A surface that mixes charged side chains, small hydrophobic patches and an exposed loop between helices asks a binder to satisfy polar groups while covering their nonpolar neighbours. Here that surface belongs to a helix-turn-helix XRE-family like protein, and the binder is an antibody Fv. All structures are predicted, and every outcome is inferred from them rather than measured.

Target sequence: MNVSKIDQFCKLHGLSRTDLEAAAGLSNGAIGKWERSVYGPSISQLMKVARYFKVSVDKLLVEEGGKIE

Starting Fv: VH: EVQLLESGGGLVQPGGSLRLSCAASGFSFSDYEMSWVRQAPGKGLEWVSSIDTGSNDIYYADSVKGRFTISRDNSKNTLYLQMNSLRAEDTAVYYCARGKDKSGSAKRGLDVWGQGTTVTVSS VL: QAVLTQPASLSASPGASASLTCTLRSGLEVDRRNIYWYQQKPGSPPQYLLRYLPETVKQQGSGVPSRFSGSKDASANAGILLISGLQSEDEADYYCMITTEDTYVFGGGTKLTVL

Modelled complex:
Amino acid sequence: MNVSKIDQFCKLHGLSRTDLEAAAGLSNGAIGKWERSVYGPSISQLMKVARYFKVSVDKLLVEEGGKIE
Amino acid sequence: EVQLLESGGGLVQPGGSLRLSCAASGFSFSDYEMSWVRQAPGKGLEWVSSIDTGSNDIYYADSVKGRFTISRDNSKNTLYLQMNSLRAEDTAVYYCARGKDKSGSAKRGLDVWGQGTTVTVSS
Amino acid sequence: QAVLTQPASLSASPGASASLTCTLRSGLEVDRRNIYWYQQKPGSPPQYLLRYLPETVKQQGSGVPSRFSGSKDASANAGILLISGLQSEDEADYYCMITTEDTYVFGGGTKLTVL
Repeated sequence: MNVSKIDQFCKLHGLSRTDLEAAAGLSNGAIGKWERSVYGPSISQLMKVARYFKVSVDKLLVEEGGKIE
Repeated sequence: EVQLLESGGGLVQPGGSLRLSCAASGFSFSDYEMSWVRQAPGKGLEWVSSIDTGSNDIYYADSVKGRFTISRDNSKNTLYLQMNSLRAEDTAVYYCARGKDKSGSAKRGLDVWGQGTTVTVSS
Repeated sequence: QAVLTQPASLSASPGASASLTCTLRSGLEVDRRNIYWYQQKPGSPPQYLLRYLPETVKQQGSGVPSRFSGSKDASANAGILLISGLQSEDEADYYCMITTEDTYVFGGGTKLTVL
């Protein structure tokens, strides 16, 4: 999964990935595993992040026309 | 024992230059973001600049942009602050502080501080 | 507008509790954000006390007594440092700090006097 939107939300809130993982009830290193995994997170895991930031899940996903290389 | 030791402070005229150093010991310096924070006499703390582990991400307070340059030498466990075009308002105690590590662990913020080095800019 | 606002001074008696506030300006939200606290005694560098996120994510600085604790008041958009069982050595300046994108921002500090 492309985690760049999650990293952007962390940066806006002054959080590390580890802070988010702990505060949203994720295992340590979960975001790094999502980044490297072919399968990505479960919907349940992604919803924990969405609920923490009070956004819909689509705000955590990378859309066409995102970051330019 | 984790320690940060600043040096290079002194008296300088306005428009002058000064280079501060911070020697780190007791931890893996290359794994940590490092910062400079200053405190004018009788005043509060003001963040000055930060540098990441590889010197790729460097940030400055607006008050010092274009005049100050932060750098590091990981082989010498040393942080630097080159201060040019010094002004009276730069008069302060300058602290070296350790930031987050490269793993993004819960040890964040400025958790270890040096004793500070005093810079006086006087006409 | 200051990014972080702290009262300039606060007094409390030995053995009592002190509640030090750190208010974020409009446009910044105290929830879902680390609030860092530092103690500085005259002639000394600041010392890291603790950081506070939600109650499940909290870190105490090395050697910092448990009578120092953090919390938040979301309705006031403020971080709170609570010092219980006040001792004379707690007389110091106290700074809050947040990180915003790529910068660190300190509050103006509160001088705590123990009378």

Heavy- and light-chain residues carry the prefixes H: and L:, target residues have none, and numbering is sequential along each chain. Each candidate is made from, and compared with, the best design so far, called the parent.

The first candidate is H:S103D + H:A106T + L:R32P. H:Ser103 has no stable contact, H:Ala106 grazes Thr18, and L:Arg32 in CDR-L1 lies against Tyr52 and Lys54. Predicted affinity increases, and all three replacements are kept. L:Pro32 rests on His13 and Tyr52, its backbone hydrogen-bonding to the latter, while L:Asp31 gains a salt bridge with Lys54. Relief of repulsion near that lysine may contribute, although no replacement is isolated.

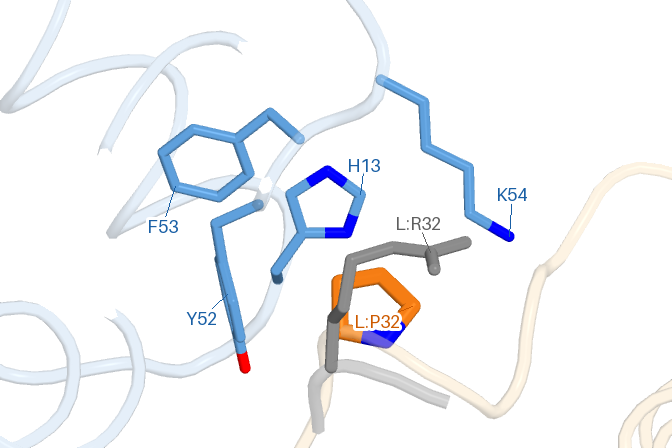
L:R32P beside His13, Tyr52, Phe53 and Lys54, with the old side chain gray, the new orange and target residues blue. Throughout, dashed lines are the polar contacts of just the one model drawn; a bond that most other predictions lack is treated as absent in the text.

In CDR-H3, H:G104L + H:S105R replaces a glycine that brushes Thr18 and a serine with no lasting contact. The prediction is essentially unchanged, so the parent stays. H:Leu104 finds no partner and H:Arg105 only skims Ser16, suggesting that both are peripheral.

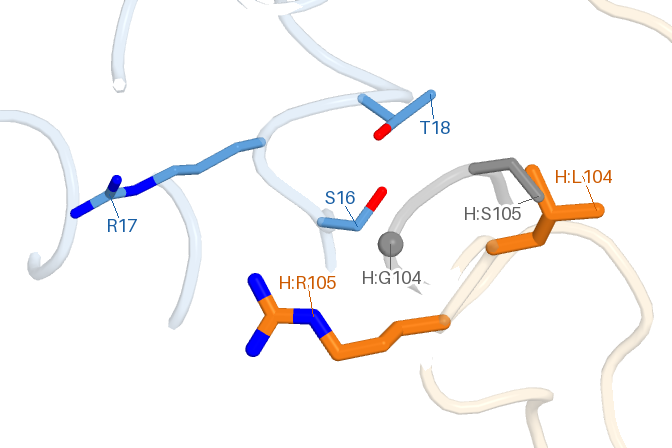
H:G104L + H:S105R near Ser16, Arg17 and Thr18.

L:E101N alters a CDR-L3 glutamate in marginal contact with Lys11 and Leu12. This candidate comes out ahead in the prediction and becomes the parent. L:Asn101 forms a main-chain hydrogen bond with Lys11 and leans on Leu12, whose backbone now bonds to L:Thr100. The shorter, neutral side chain may let the loop settle closer.

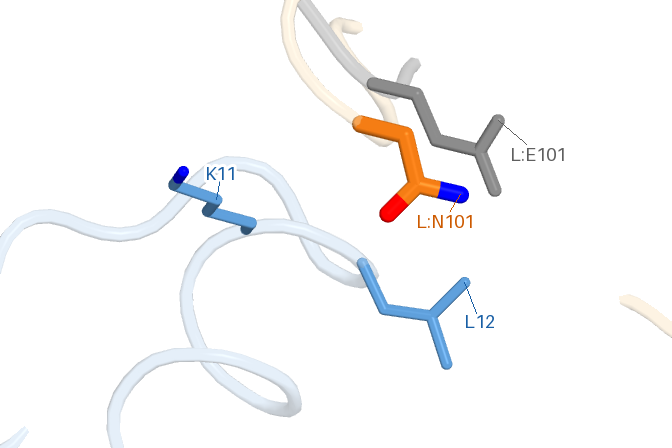
L:E101N beside Lys11 and Leu12.

H:D31S + H:K107P + L:P54S changes a noncontacting aspartate, a lysine resting on Ser16 and a proline resting on Ala23. Predicted affinity holds level, and the parent is retained. None of the new residues engages the target steadily. The L:Asp31 salt bridge disappears, perhaps offset by L:Val57 meeting Asp19.

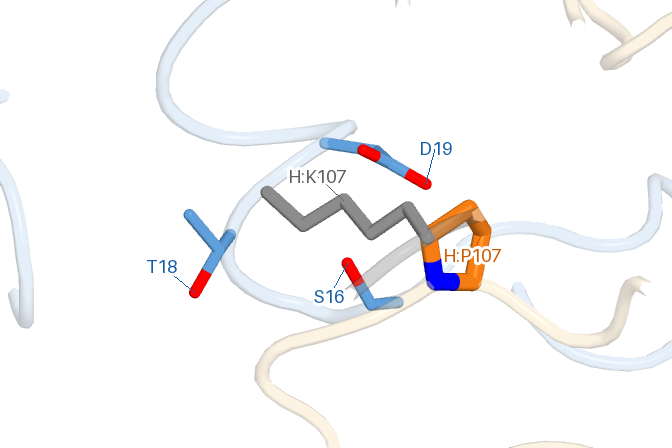
H:K107P near Ser16, Thr18 and Asp19.

L:R33T removes an arginine that hydrogen-bonds to His13 and the Leu12 backbone. The result is a predicted gain, which is carried forward. L:Thr33 keeps the bond and packing with His13, while L:Leu28 reaches Leu12, L:Asp31 lies against Lys54 and H:Thr106 bonds to Asp19. A compact residue apparently leaves its neighbours room to approach.

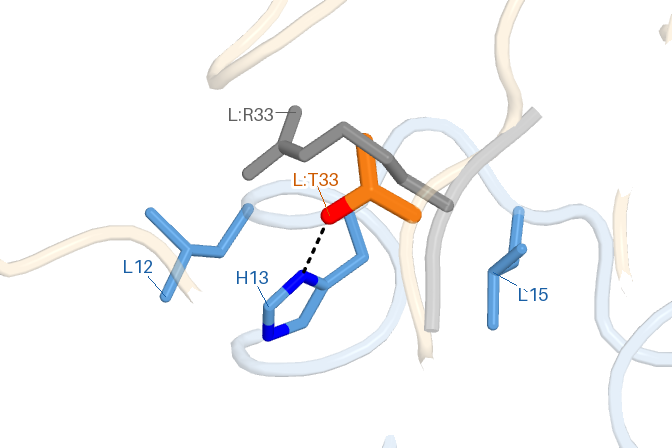
L:R33T beside Leu12, His13 and Leu15.

L:L28Y + L:N34L + L:L53V replaces a leucine on Leu12, an asparagine bonded to His13, Gly14 and Asp19, and a leucine covering Leu15 and Asp19. It is a poorer predicted binder and is dropped. L:Tyr28 disengages, L:Val53 meets Tyr52 instead, and L:Leu34 retains only the main-chain bond to His13 among those hydrogen bonds. Lost polar contacts and lost packing could both matter.

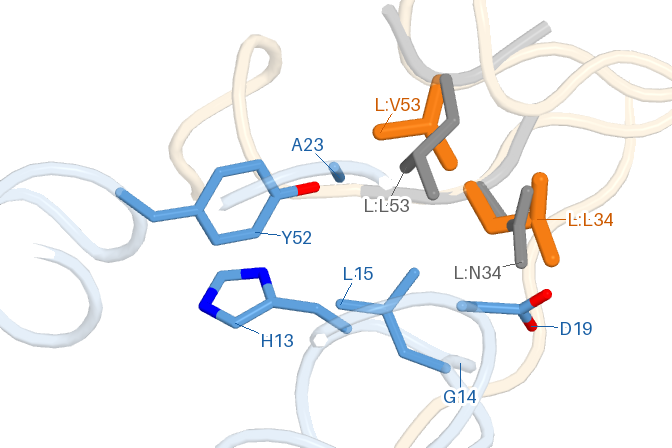
L:N34L + L:L53V with His13, Gly14, Leu15, Asp19 and Tyr52.

H:T106F + L:P32A + L:R51Y changes the threonine hydrogen-bonded to Asp19, the proline against His13, Tyr52 and Phe53, and a framework arginine salt-bridged to Asp19. A large predicted loss follows. The pose shifts, L:Tyr51 makes no stable contact, and L:Thr33 and L:Asn34 lose hydrogen bonds. Leaving Asp19 against phenylalanine without its counter-charge is one plausible cost.

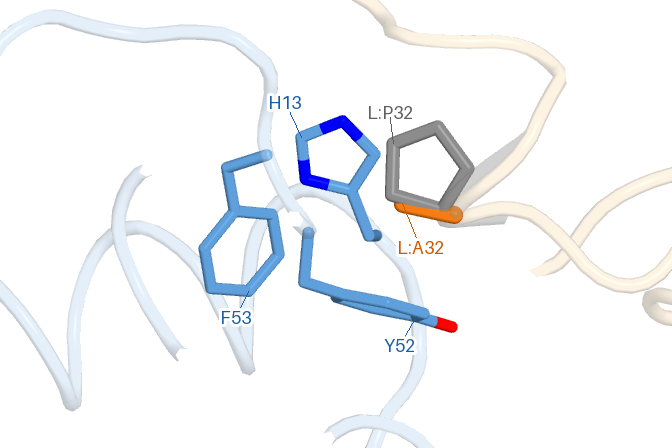
L:P32A beside His13, Tyr52 and Phe53.

H:G104E + H:T106I + L:D102G involves a glycine grazing Ser16, the same threonine, and an aspartate salt-bridged to Lys11. The candidate roughly ties with the parent in the prediction and is not adopted. Only H:Ile106 still touches the target, faintly, so the two lost polar contacts appear dispensable.

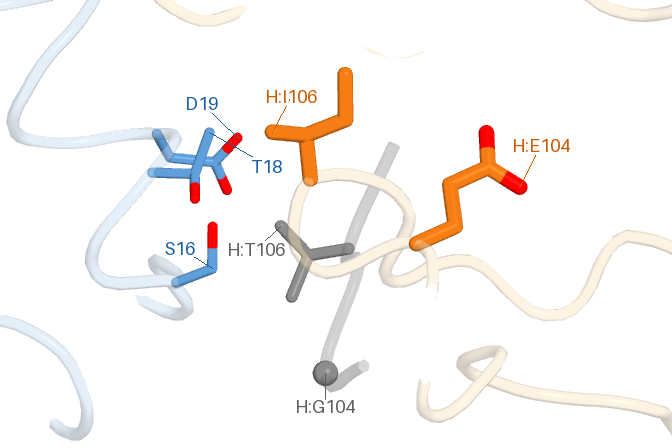
H:T106I + H:G104E near Ser16, Thr18 and Asp19, with the old binder overlaid on the new pose.

L:P32V exchanges only the proline seated on His13, Tyr52 and Phe53. Predicted affinity decreases. Valine still meets His13 and Tyr52 but loses Phe53 and the backbone hydrogen bond, and contacts loosen elsewhere. Hydrophobicity alone seems insufficient, and the proline ring probably both fits the aromatic patch and restrains the loop.

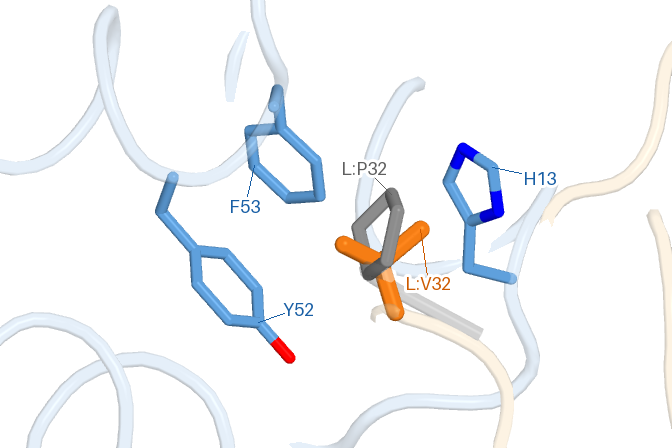
L:P32V with His13, Tyr52 and Phe53.

With L:T100Y, an aromatic ring replaces the threonine bonded to the Leu12 backbone. This candidate is much less likely to bind, by the model. Tyrosine lies on Leu12 without that bond, and L:Leu28 loses its contact there, suggesting that the position needs a hydroxyl on a short side chain.

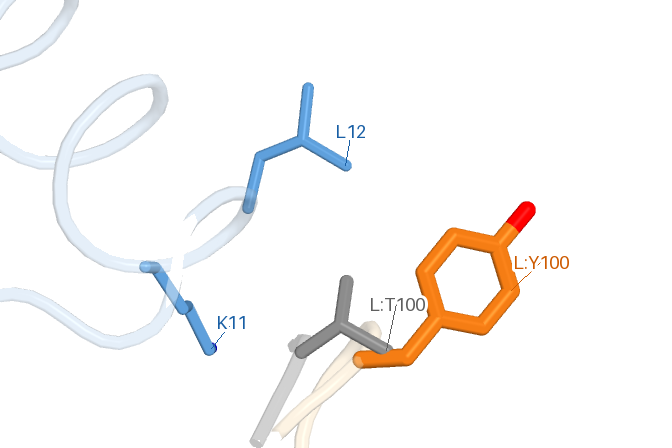
L:T100Y beside Lys11 and Leu12.

L:P32G + L:Y36W replaces the proline on the aromatic patch and a tyrosine that just reaches Gly14. It comes out far behind in the prediction. L:Gly32 makes a backbone bond to His13 but gives up the packing, while L:Trp36 remains marginal. Glycine's flexibility may be responsible, though the tryptophan cannot be excluded.

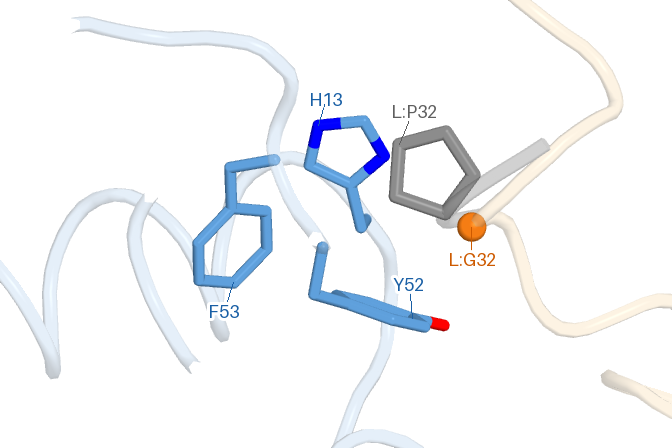
L:P32G near His13, Tyr52 and Phe53.

L:P32R + L:T99S + L:N101D changes that proline along with residues whose main chains bond to Gly14 and Lys11. The outcome is a predicted loss. Both main-chain bonds survive, but L:Arg32 sits close to Lys54, which loses its salt bridge with L:Asp31. Repulsion may outweigh the arginine's extensive contacts.

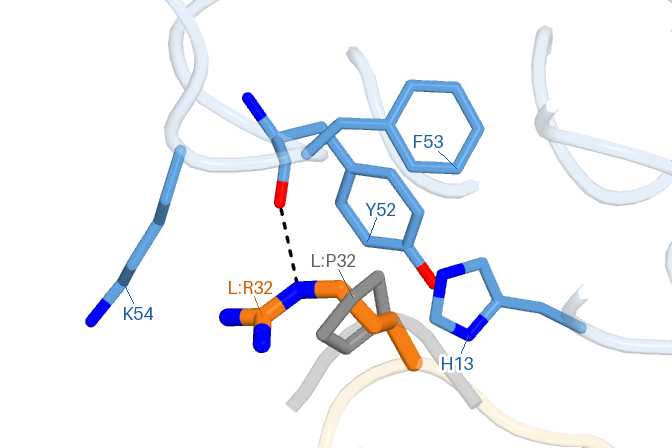
L:P32R with His13, Tyr52, Phe53 and Lys54.

L:N34F replaces the asparagine that contacts Leu15 and bonds to His13, Gly14 and Asp19. By the model, the candidate is less likely to bind. Phenylalanine covers Leu15 and Asp19 and keeps the main-chain bond to His13, but Asp19 loses its bonds to this position, L:Arg51 and H:Thr106. Like leucine, it presumably cannot substitute for the amide beside a carboxylate.

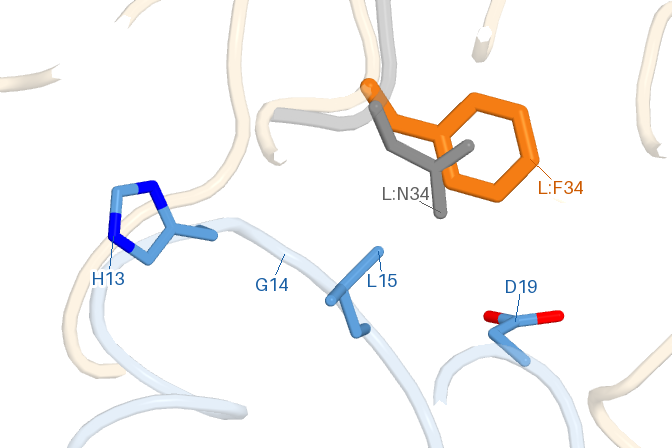
L:N34F beside His13, Gly14, Leu15 and Asp19.

H:K102F alters a CDR-H3 lysine with no persistent target contact. Predicted affinity stays about the same, and the parent stands. The phenylalanine is equally disengaged, consistent with a position outside the interface.

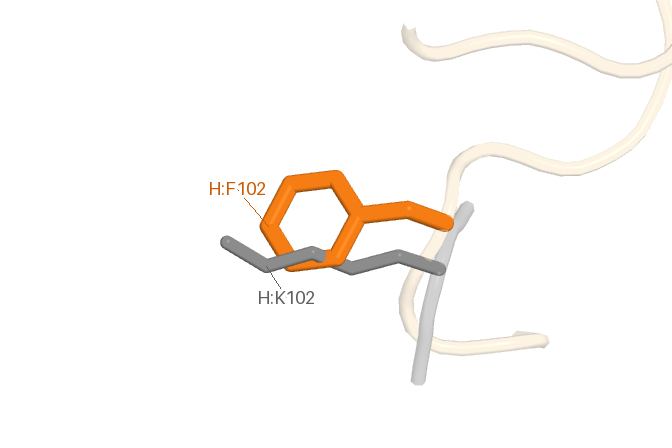
H:K102F, with no target residue near enough to draw.

L:P54T + L:T99V replaces the proline on Ala23 and the threonine whose main chain bonds to Gly14. The pair gives a better predicted binder and is kept. L:Val99 preserves that bond, L:Thr54 only brushes Ala23, and L:Pro32 loses its hydrogen bond to Tyr52. These contacts do not explain the gain.

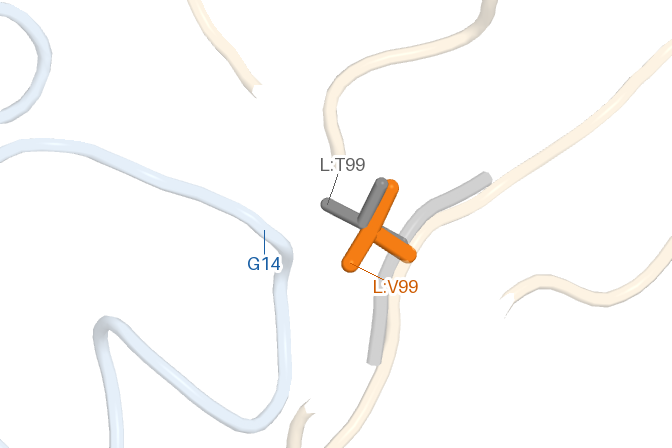
L:T99V beside Gly14.

L:D31E + L:P32R changes the aspartate paired with Lys54 and the adjacent proline on the aromatic patch. Predicted affinity decreases sharply. L:Glu31 merely grazes Tyr52, and with L:Arg32 nearby, Lys54 loses its salt bridges to both this position and L:Glu29. Like-charge repulsion is again a likely contributor.

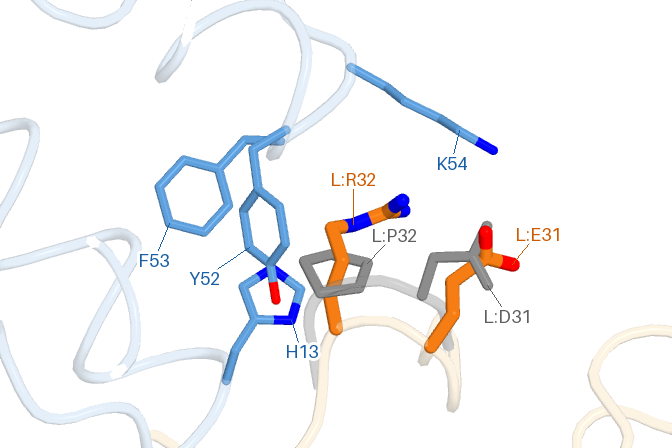
L:D31E + L:P32R near His13, Tyr52, Phe53 and Lys54.

L:L53Q + L:N101H replaces the leucine over Leu15 and Asp19 and the asparagine against Lys11 and Leu12. The predicted loss is large. L:His101 preserves the asparagine's contacts, whereas L:Gln53 makes only glancing ones and L:Asn34 releases Asp19. This points toward the missing leucine, although neither replacement is tested alone.

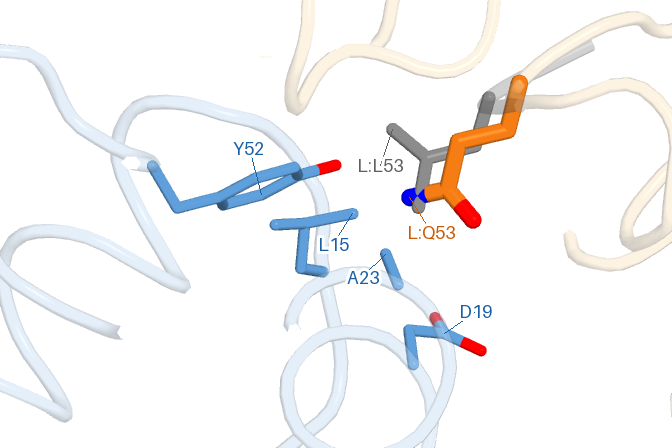
L:L53Q with Leu15, Asp19, Ala23 and Tyr52.

The best design overall carries H:S103D + H:A106T + L:R32P + L:R33T + L:P54T + L:T99V + L:E101N. It is a far better predicted binder than the starting Fv, with a confidently modelled interface.

Final Fv: VH: EVQLLESGGGLVQPGGSLRLSCAASGFSFSDYEMSWVRQAPGKGLEWVSSIDTGSNDIYYADSVKGRFTISRDNSKNTLYLQMNSLRAEDTAVYYCARGKDKDGSTKRGLDVWGQGTTVTVSS VL: QAVLTQPASLSASPGASASLTCTLRSGLEVDPTNIYWYQQKPGSPPQYLLRYLTETVKQQGSGVPSRFSGSKDASANAGILLISGLQSEDEADYYCMIVTNDTYVFGGGTKLTVL

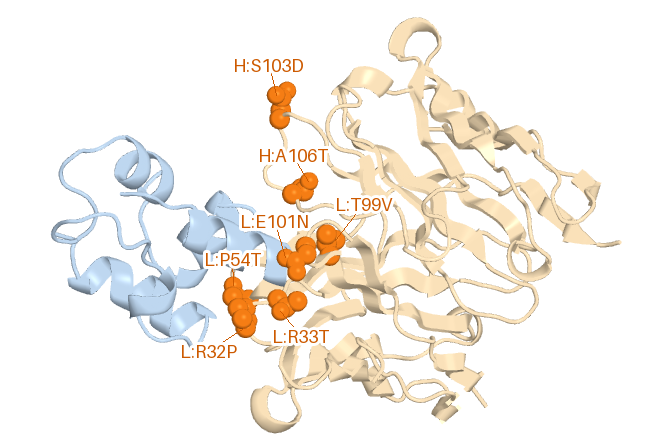
The whole final complex, with the target pale blue, the binder pale orange and side chains that differ from the start as orange spheres.

For this target, the predictions favor a light-chain interface of compact residues that follow the backbone from Lys11 to Gly14. In CDR-L1, this means L:Pro32 against His13, Tyr52 and Phe53, a small polar L:Thr33 at His13, and acidic L:Glu29 and L:Asp31 beside Lys54. Asp19 is best met by the amide of L:Asn34 and the charge of L:Arg51, with hydrophobic L:Leu53 covering Leu15. In CDR-L3, the short hydroxyl side chain of L:Thr100 bonds to the target backbone, flanked by main-chain bonds from L:Val99 and a neutral L:Asn101. The CDR-H3 positions sampled appear largely tolerant. The predictions disfavor positive charge near Lys54, loss of L:Pro32, nonpolar substitutes for L:Asn34 and a bulky ring in place of L:Thr100, and probably also shorter or polar substitutes for L:Leu53.